Side-chain swaps in a minibinder against D,D-heptose 1,7-bisphosphate phosphatase

The target was D,D-heptose 1,7-bisphosphate phosphatase from Alteromonadales.

Target sequence: MPSLKPAVFLDRDGVINRDTGYTHKLDELEILAGVAAGCRQLIAAGFELIIVTNQSGIARGLYNEHDYQQFSTELLRQLNLQKVHFLAVYFCPHHKEGEIASYRQECYCRKPQPGMLLRAASEHPIDLTQSYIIGDRPSDLEAGENAGLKANVLIETGKTITAEGQAKADYVAANFVAATEWILTDFNSR

Starting binder: QIIFNLDDEEFKEFAKYFVTLFRSFQRRIEELKKSGEKLSEKEKRKLRRRFKSIKRYYDQLYNQGIKPFTKEYKKLKKLLEKLLKR

Backbone model:
């Protein structure tokens, strides 16, 4: 039986890259400061990194899966050049109010539902109880809570922080490096 | 609450998600039982929310005619209730 490893689940937009609103164009791709360095620290500490992203722009007809995949491939390529490797990438293309019929649905994968996190743990040897999420929205933190993560970190580099987000967060981080440092401290404490 | 309509393959995946969530929660509850430590109000709130999520999945399986882990589910609920009073 493979031993379970801790993971850090990462929202994409506003956490890894700049959120430009339904971000999908290659000329919009901007990796945020400190992300590569923070990811390397987490990897060196033994964490797996997993992206879990809501992409309702697909359901809304603003871009398609091909556009998403082109952006995702280039993002991963740039991070790989900086020695950052992700165990997996999960996305949810659905929305109940979507314009595109094949994506218009209530689903289990769209955050705050925990489906992408639970799928990661069903497909990989991940210990959810030793794992974290970094997100910029209350729904990211709620997905982590619904999946039973050790702690949920709210980051200030994306959406404006709300009272709901602060109440759901175990830590509010100014940037990615601060989030990773808090996670490493929390993980090693008893 | 909108109930998911699942075909056989989607149902199998959903059941795997339930098992994953249920087993991780069981492990956490057993750890807390063994430790004997008093829980903060924040920790209690987190446990309640996790169980609420488990209950939603359990109820969906139940509505599809499947009652996996019924005895274990009831036992886990009782253990949680005891921990929340501590």
């Amino acid at each position: 039986m493979p031993s379970l490893k801790p993971a850090v689940f990462l929202d994409r937009d506003g956490v890894i890259n700049r959120d430009t609103g339904y971000t999908h164009k290659l000329d919009e791709l901007e990796i945020l400061a400190g992300v590569a360095a923070g990811c390397r620290q987490l990897i060196a500490a033994g964490f797996e990194l997993i992206i879990v992203t809501n992409q309702s722009g697909i359901a809304r007809g603003l871009y398609n899966e091909h556009d998403y995949q082109q952006f995702s491939t280039e993002l991963l390529r740039q991070l790989n050049l900086q020695k950052v490797h992700f165990l997996a990438v999960y996305f949810c293309p659905h929305h109940k109010e979507g314009e595109i019929a094949s994506y218009r649905q209530e689903c289990y994968c769209r955050k705050p539902q925990p489906g992408m996190l639970l799928r990661a743990a069903s497909e990989h040897p991940i210990d959810l109880t030793q794992s974290y999420i970094i997100g910029d929205r209350p729904s990211d933190l709620e997905a982590g809570e619904n999946a039973g993560l050790k702690a949920n970190v709210l980051i200030e580099t994306g959406k404006t922080i709300t009272a709901e987000g602060q109440a759901k967060a175990d830590y509010v981080a100014a940037n990615f490096v601060a989030a990773t440092e808090w996670i490493l401290t929390d993980f090693n404490s008893r | 609450q909108i109930i998911f309509n699942l075909d056989d393959e989607e149902f199998k995946e959903f059941a795997k998600y339930f098992v994953t969530l249920f087993r991780s929660f069981q492990r956490r509850i057993e750890e807390l039982k063994k430790s004997g430590e008093k829980l903060s109000e924040k920790e209690k709130r987190k446990l309640r929310r996790r169980f609420k999520s488990i209950k939603r999945y359990y109820d969906q399986l139940y509505n599809q005619g499947i009652k996996p882990f019924t005895k274990e589910y009831k036992k886990l609920k009782k253990l949680l209730e005891k921990l929340l009073k501590r």

All structures and effects described here were computed, and none was confirmed by experiment.

R50H, in the binder's second helix, was predicted to be strongly advantageous. With arginine there, the model could not place the binder reliably, whereas the variant settled with His50 against Gly148 in a target loop. Glycine leaves the backbone exposed, and a compact ring may fit there better than a long, charged chain, although without a reliable starting pose that remained an inference. This variant became the parent.

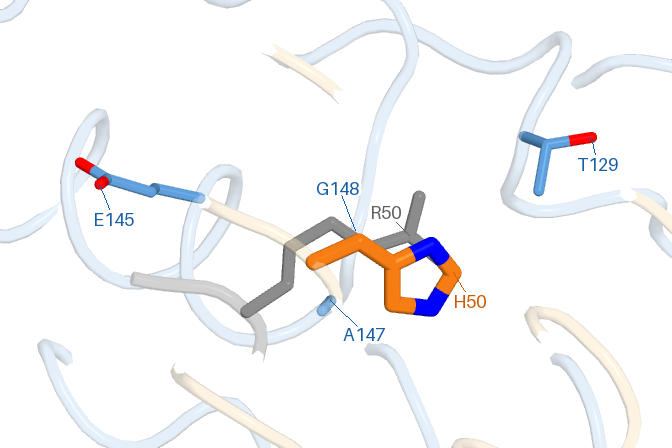
R50H near target Thr129, Glu145, Ala147 and Gly148, with the old side chain in gray, the new one in orange and target residues in blue. Here and below, any dashes link polar atoms that lie close in one sampled model; only those that persist from model to model count as bonds in the text.

L21Y, in the first helix, was predicted to be damaging. Leu21 had rested on the target's nonpolar Leu118 and Ala147. Tyrosine kept both and added a hydrogen bond to the backbone of target Asn146, but binder Tyr17 slid from target Gly115 toward Ser122, and binder Arg27 lost target Leu4. The larger ring probably disturbed the seating of the helix.

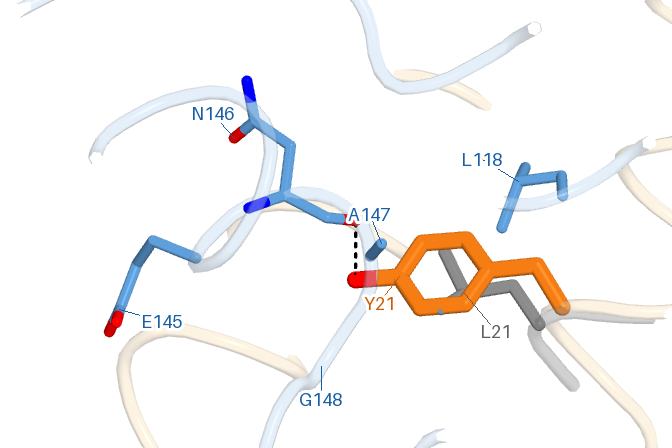
L21Y with target Leu118, Asn146, Ala147 and Gly148.

For T20D, the prediction was severe damage. Thr20, also on the first helix, had lain against target Ala121, and with aspartate the binder no longer had a dependable placement. An alanine methyl offers a carboxylate nothing in return for the water it must shed, which may explain the loss.

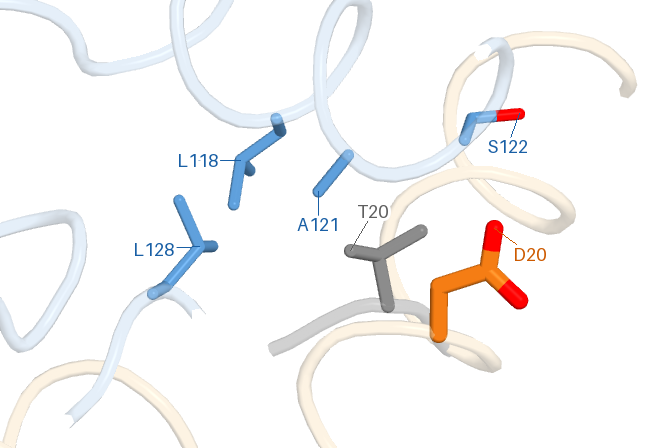
T20D with target Leu118, Ala121, Ser122 and Leu128.

L21E was predicted to be highly damaging. Where leucine had covered target Leu118 and Ala147, glutamate left the model unsure how the proteins met. The likely cause was a charge forced onto a hydrophobic patch.

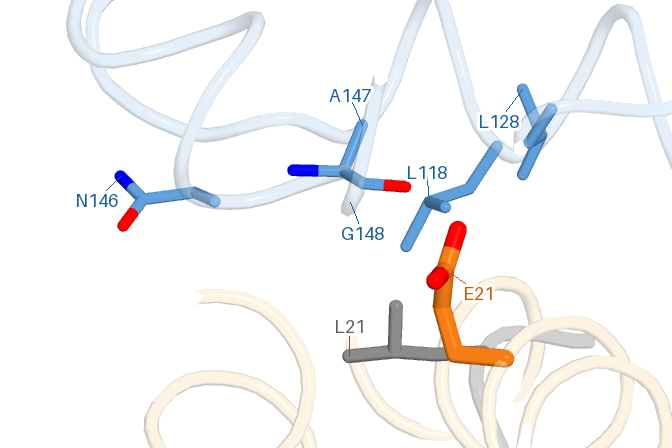
L21E, with the variant laid onto the parent's pose, beside target Leu118, Leu128, Asn146 and Ala147.

I3P was predicted to be tolerated, with essentially no change. Neither isoleucine nor proline made lasting contact with the target from this spot in the binder's N-terminal loop, so the stiffer backbone apparently cost little. The parent kept Ile3.

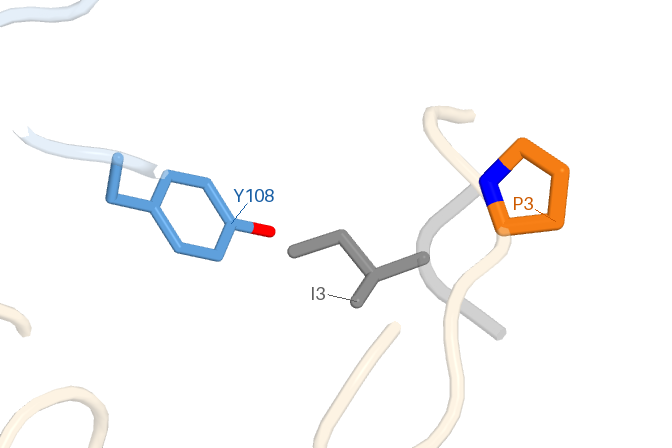
I3P with target Tyr108.

L21F came out as damaging in the prediction. Phenylalanine preserved leucine's contacts with target Leu118 and Ala147 and reached Gly148. Binder His50 gained a hydrogen bond to the Gly148 backbone, and binder Thr20 met target Ser122. Yet binder Tyr17 again moved from target Gly115 to Ser122. Both aromatic rings had caused this shift, suggesting that the site needed the right size as well as hydrophobicity.

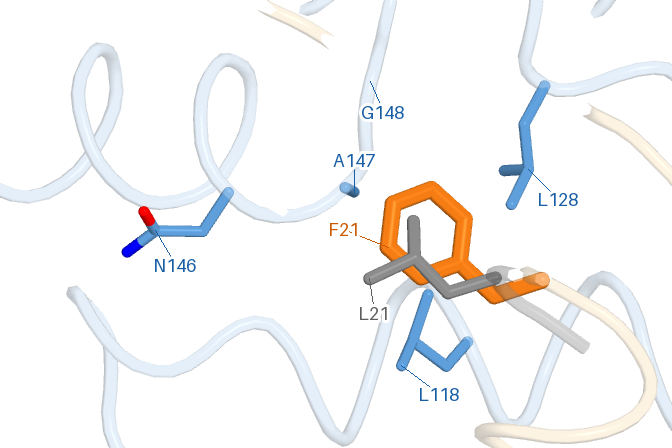
L21F with target Leu118, Asn146, Ala147 and Gly148.

The model predicted Q60M, in the second helix, to be damaging. Gln60 had hydrogen-bonded to target Tyr108, while methionine, lacking the amide, found no regular partner. The binder shifted, and its Tyr57 also came away from Tyr108. The polar link seemed to help hold this parent against the target's loop.

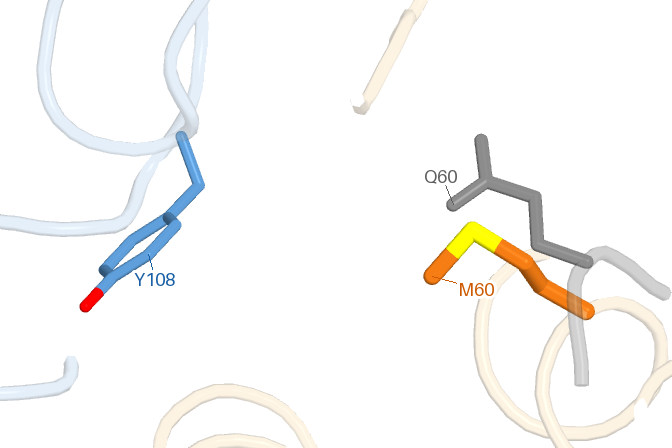
Q60M with target Tyr108.

R28D was predicted to do heavy damage. Arg28, on the first helix, had leaned on Thr129 in a target loop, and the aspartate variant could not be positioned with confidence. The swap both shortened the side chain and reversed its charge, so either change could have been responsible.

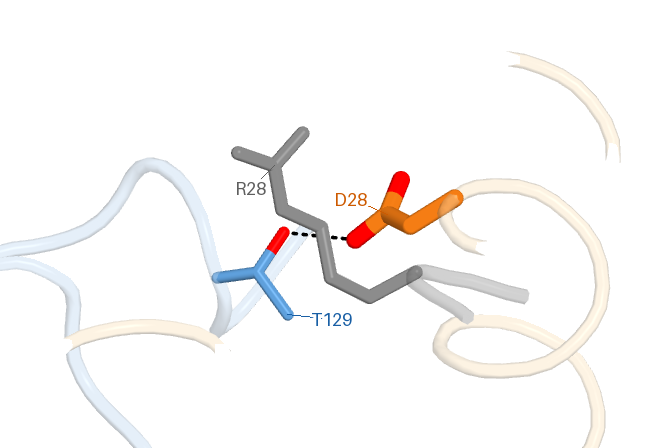
R28D with target Thr129.

R28T was predicted to be very damaging. Threonine only grazed target Thr129, where arginine had made proper contact. Binder Gln60 lost its hydrogen bond to target Tyr108, and a new salt bridge from binder Glu13 to target Arg119 did not compensate. Since a neutral residue also fared badly, an added negative charge could not be the whole explanation at this position. Arginine's length or positive charge probably mattered.

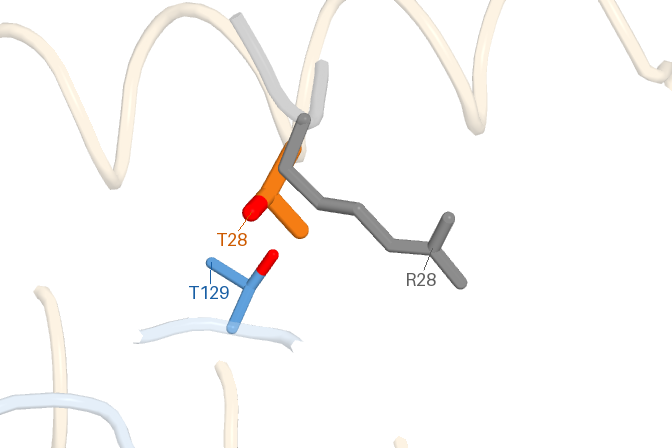
R28T with target Thr129.

Y17L, in the first helix, was predicted to be advantageous. Tyr17 had touched target Tyr108, Gly115, Leu118 and Arg119. Leucine retained all but Tyr108 in this model, and binder Glu13 formed a salt bridge with Arg119. A smaller aliphatic side chain may have sat more comfortably over the glycine and leucine of this target helix. The salt bridge may have helped, though it had not rescued R28T. The parent now carried R50H/Y17L.

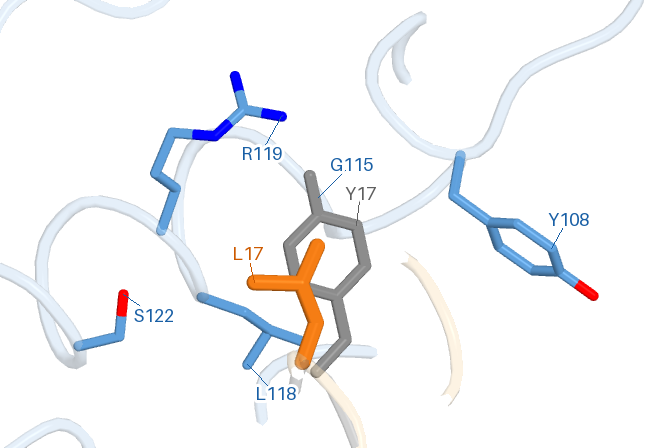
Y17L with target Tyr108, Gly115, Leu118 and Arg119.

For S53T, in the second helix, the predicted effect was advantageous. Ser53 had touched target Asn146 and hydrogen-bonded to the backbone of Glu145. Threonine stayed against Asn146 and bonded to that residue's backbone instead. Elsewhere, the backbone of binder Glu10 gained a hydrogen bond to target Tyr108 and binder Lys42 paired with target Asp170, while binder Arg56 lost its bond to Asn146. The extra methyl may have improved the fit, but the changes were too scattered to single out a cause. The swap was carried forward, giving R50H/Y17L/S53T.

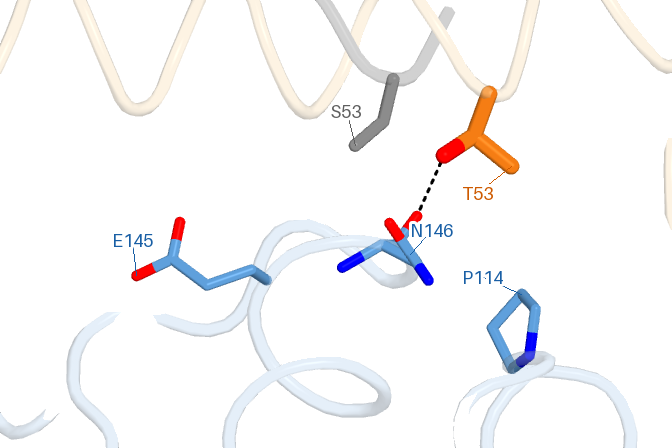
S53T with target Pro114, Glu145 and Asn146.

T20V was predicted to be tolerated, leaving the design about level with the parent. Valine, nearly the same shape as threonine, kept the contacts with target Ala121 and Ser122, so the hydroxyl appeared dispensable. Binder Thr53 lost its hydrogen bond to the target's Asn146 backbone at no evident cost, which argued against that bond alone explaining the S53T gain. Thr20 stayed.

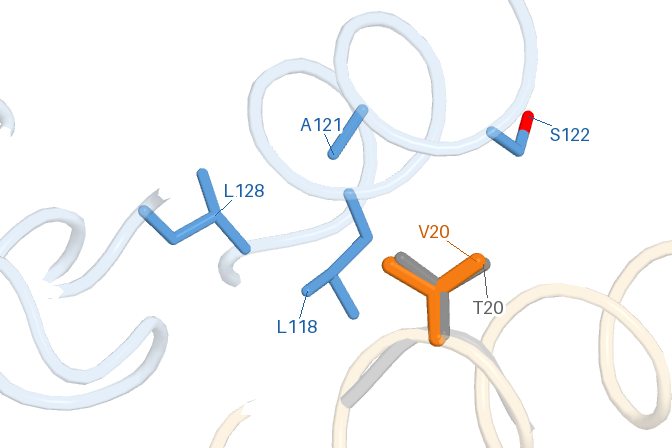
T20V with target Leu118, Ala121, Ser122 and Leu128.

F4K, in the N-terminal loop, was predicted to be damaging. Phe4 had nestled against target Glu106, Cys107, Tyr108 and Gln113, whereas lysine held on to none of them. Binder Glu10 and Glu13 also lost their hold on Tyr108. Binder Ile2 moved onto Glu106 and Tyr108, and binder Lys16 reached target Ser122, without making up the difference. The broad aromatic face probably anchored this end of the interface.

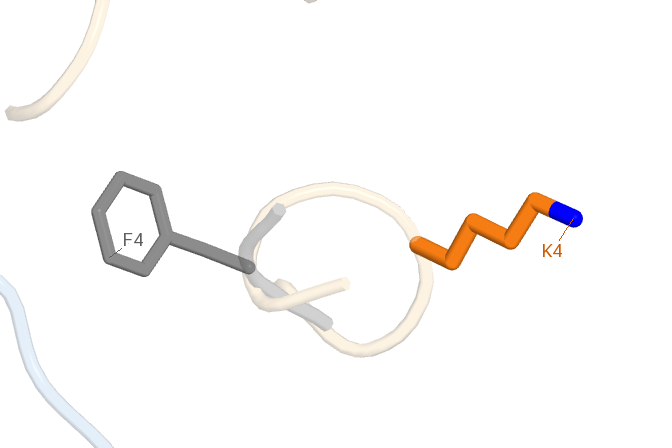
F4K, with the parent laid onto the variant's pose and no target residue close enough to be drawn.

With S24T, the prediction was a tolerated swap and no real change. Ser24, on the first helix, had only brushed target Leu128 and Thr129. Threonine made fuller contact with Leu128, and binder His50 reached target Ala147. In exchange, binder Thr20, Leu21 and Arg28 lost target Ser122, Ala147 and Thr129, respectively. Gains and losses seemed to cancel, and the parent kept Ser24. Because Arg28 could leave Thr129 harmlessly here, that contact did not fully explain its importance.

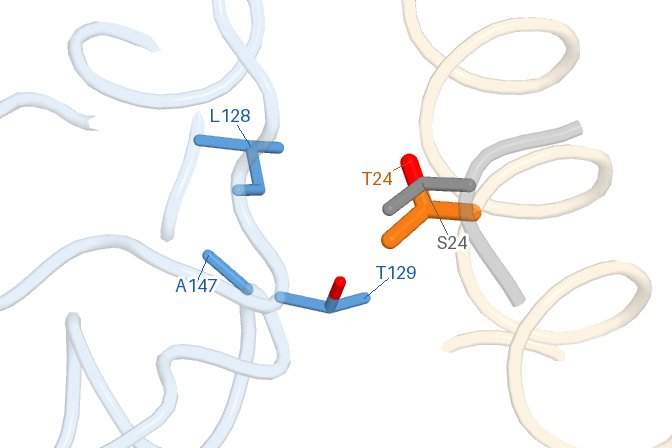
S24T with target Leu128, Thr129 and Ala147.

Severe damage was predicted for L21R. Like leucine, arginine lay against target Leu118 and Ala147, and it added a hydrogen bond to the Asn146 backbone. Farther off, however, binder Phe4 lost target Cys107 and Tyr108, and binder Leu6 also lost Tyr108. A long, charged residue on this nonpolar patch may have unseated the binder enough to loosen its N-terminal loop.

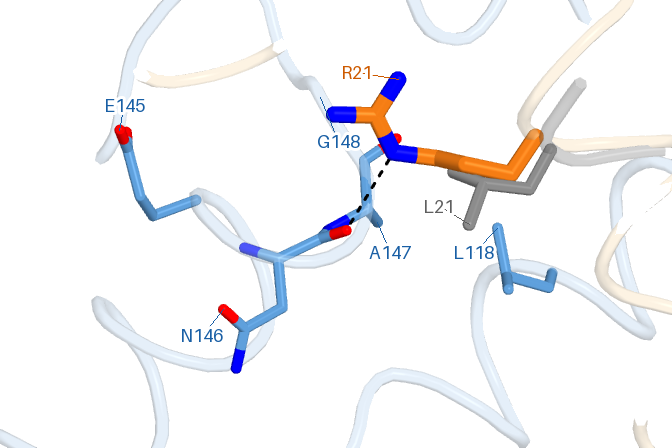
L21R with target Leu118, Asn146, Ala147 and Gly148.

R49K, in the second helix, was predicted to be tolerated, with no appreciable effect. Lysine reproduced arginine's salt bridge to target Glu142 and its contact with Glu145, so either positive residue appeared to suit this acidic spot. Arginine's close approach to the like charge of target Lys168 disappeared, but that brought no clear benefit, and Arg49 remained.

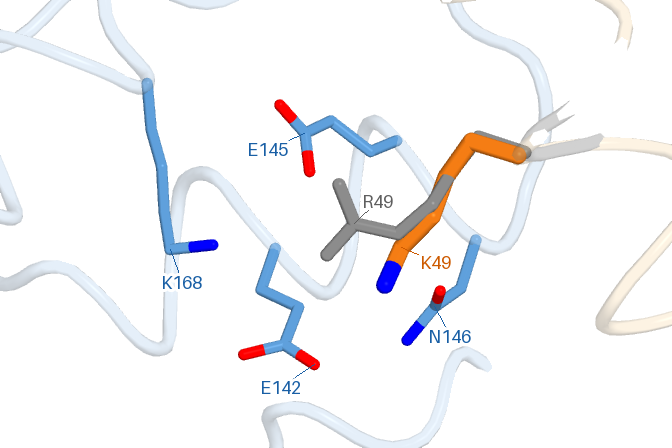
R49K with target Glu142, Glu145, Asn146 and Lys168.

The best design overall was Y17L/R50H/S53T. It was predicted to be far better than the starting binder and had a confidently modelled interface.

Final binder: QIIFNLDDEEFKEFAKLFVTLFRSFQRRIEELKKSGEKLSEKEKRKLRRHFKTIKRYYDQLYNQGIKPFTKEYKKLKKLLEKLLKR

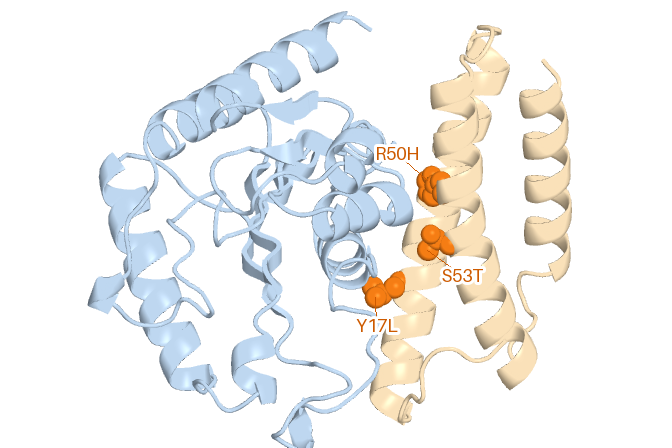
The final complex, with the target in pale blue, the binder in pale orange and the side chains that differ from the start as orange spheres.

On the binder's first helix, the predictions favored moderately sized, uncharged side chains facing the target's Gly115, Leu118, Ala121 and Ala147. That meant leucine at 17 and 21, and threonine or valine at 20. Aromatic rings at 21 were damaging, and charges there or aspartate at 20 were much worse, even when a new hydrogen bond formed. Farther along, arginine at 28, near target Thr129, was strongly preferred to aspartate or threonine.

Around target Tyr108, the predictions favored keeping the aromatic binder Phe4. In the final model it shared that tyrosine with binder Leu6, Phe14 and Leu17 and with hydrogen bonds from binder Glu10 and Glu13, the latter also pairing with target Arg119. Glutamine was preferred to methionine at binder position 60, although its bond to Tyr108 was not among the final contacts.

On the second helix, the predictions favored histidine over arginine at 50, against target Gly148, threonine at 53, against target Asn146, and either arginine or lysine at 49, opposite target Glu142. Binder Lys42 and Lys46 paired with target Asp170 and binder Tyr57 rested on target Pro114, but these positions were never varied. The swaps to avoid were chiefly those that put bulk or charge on the nonpolar patch, shortened Arg28 or weakened the hold on the target's Tyr108 loop.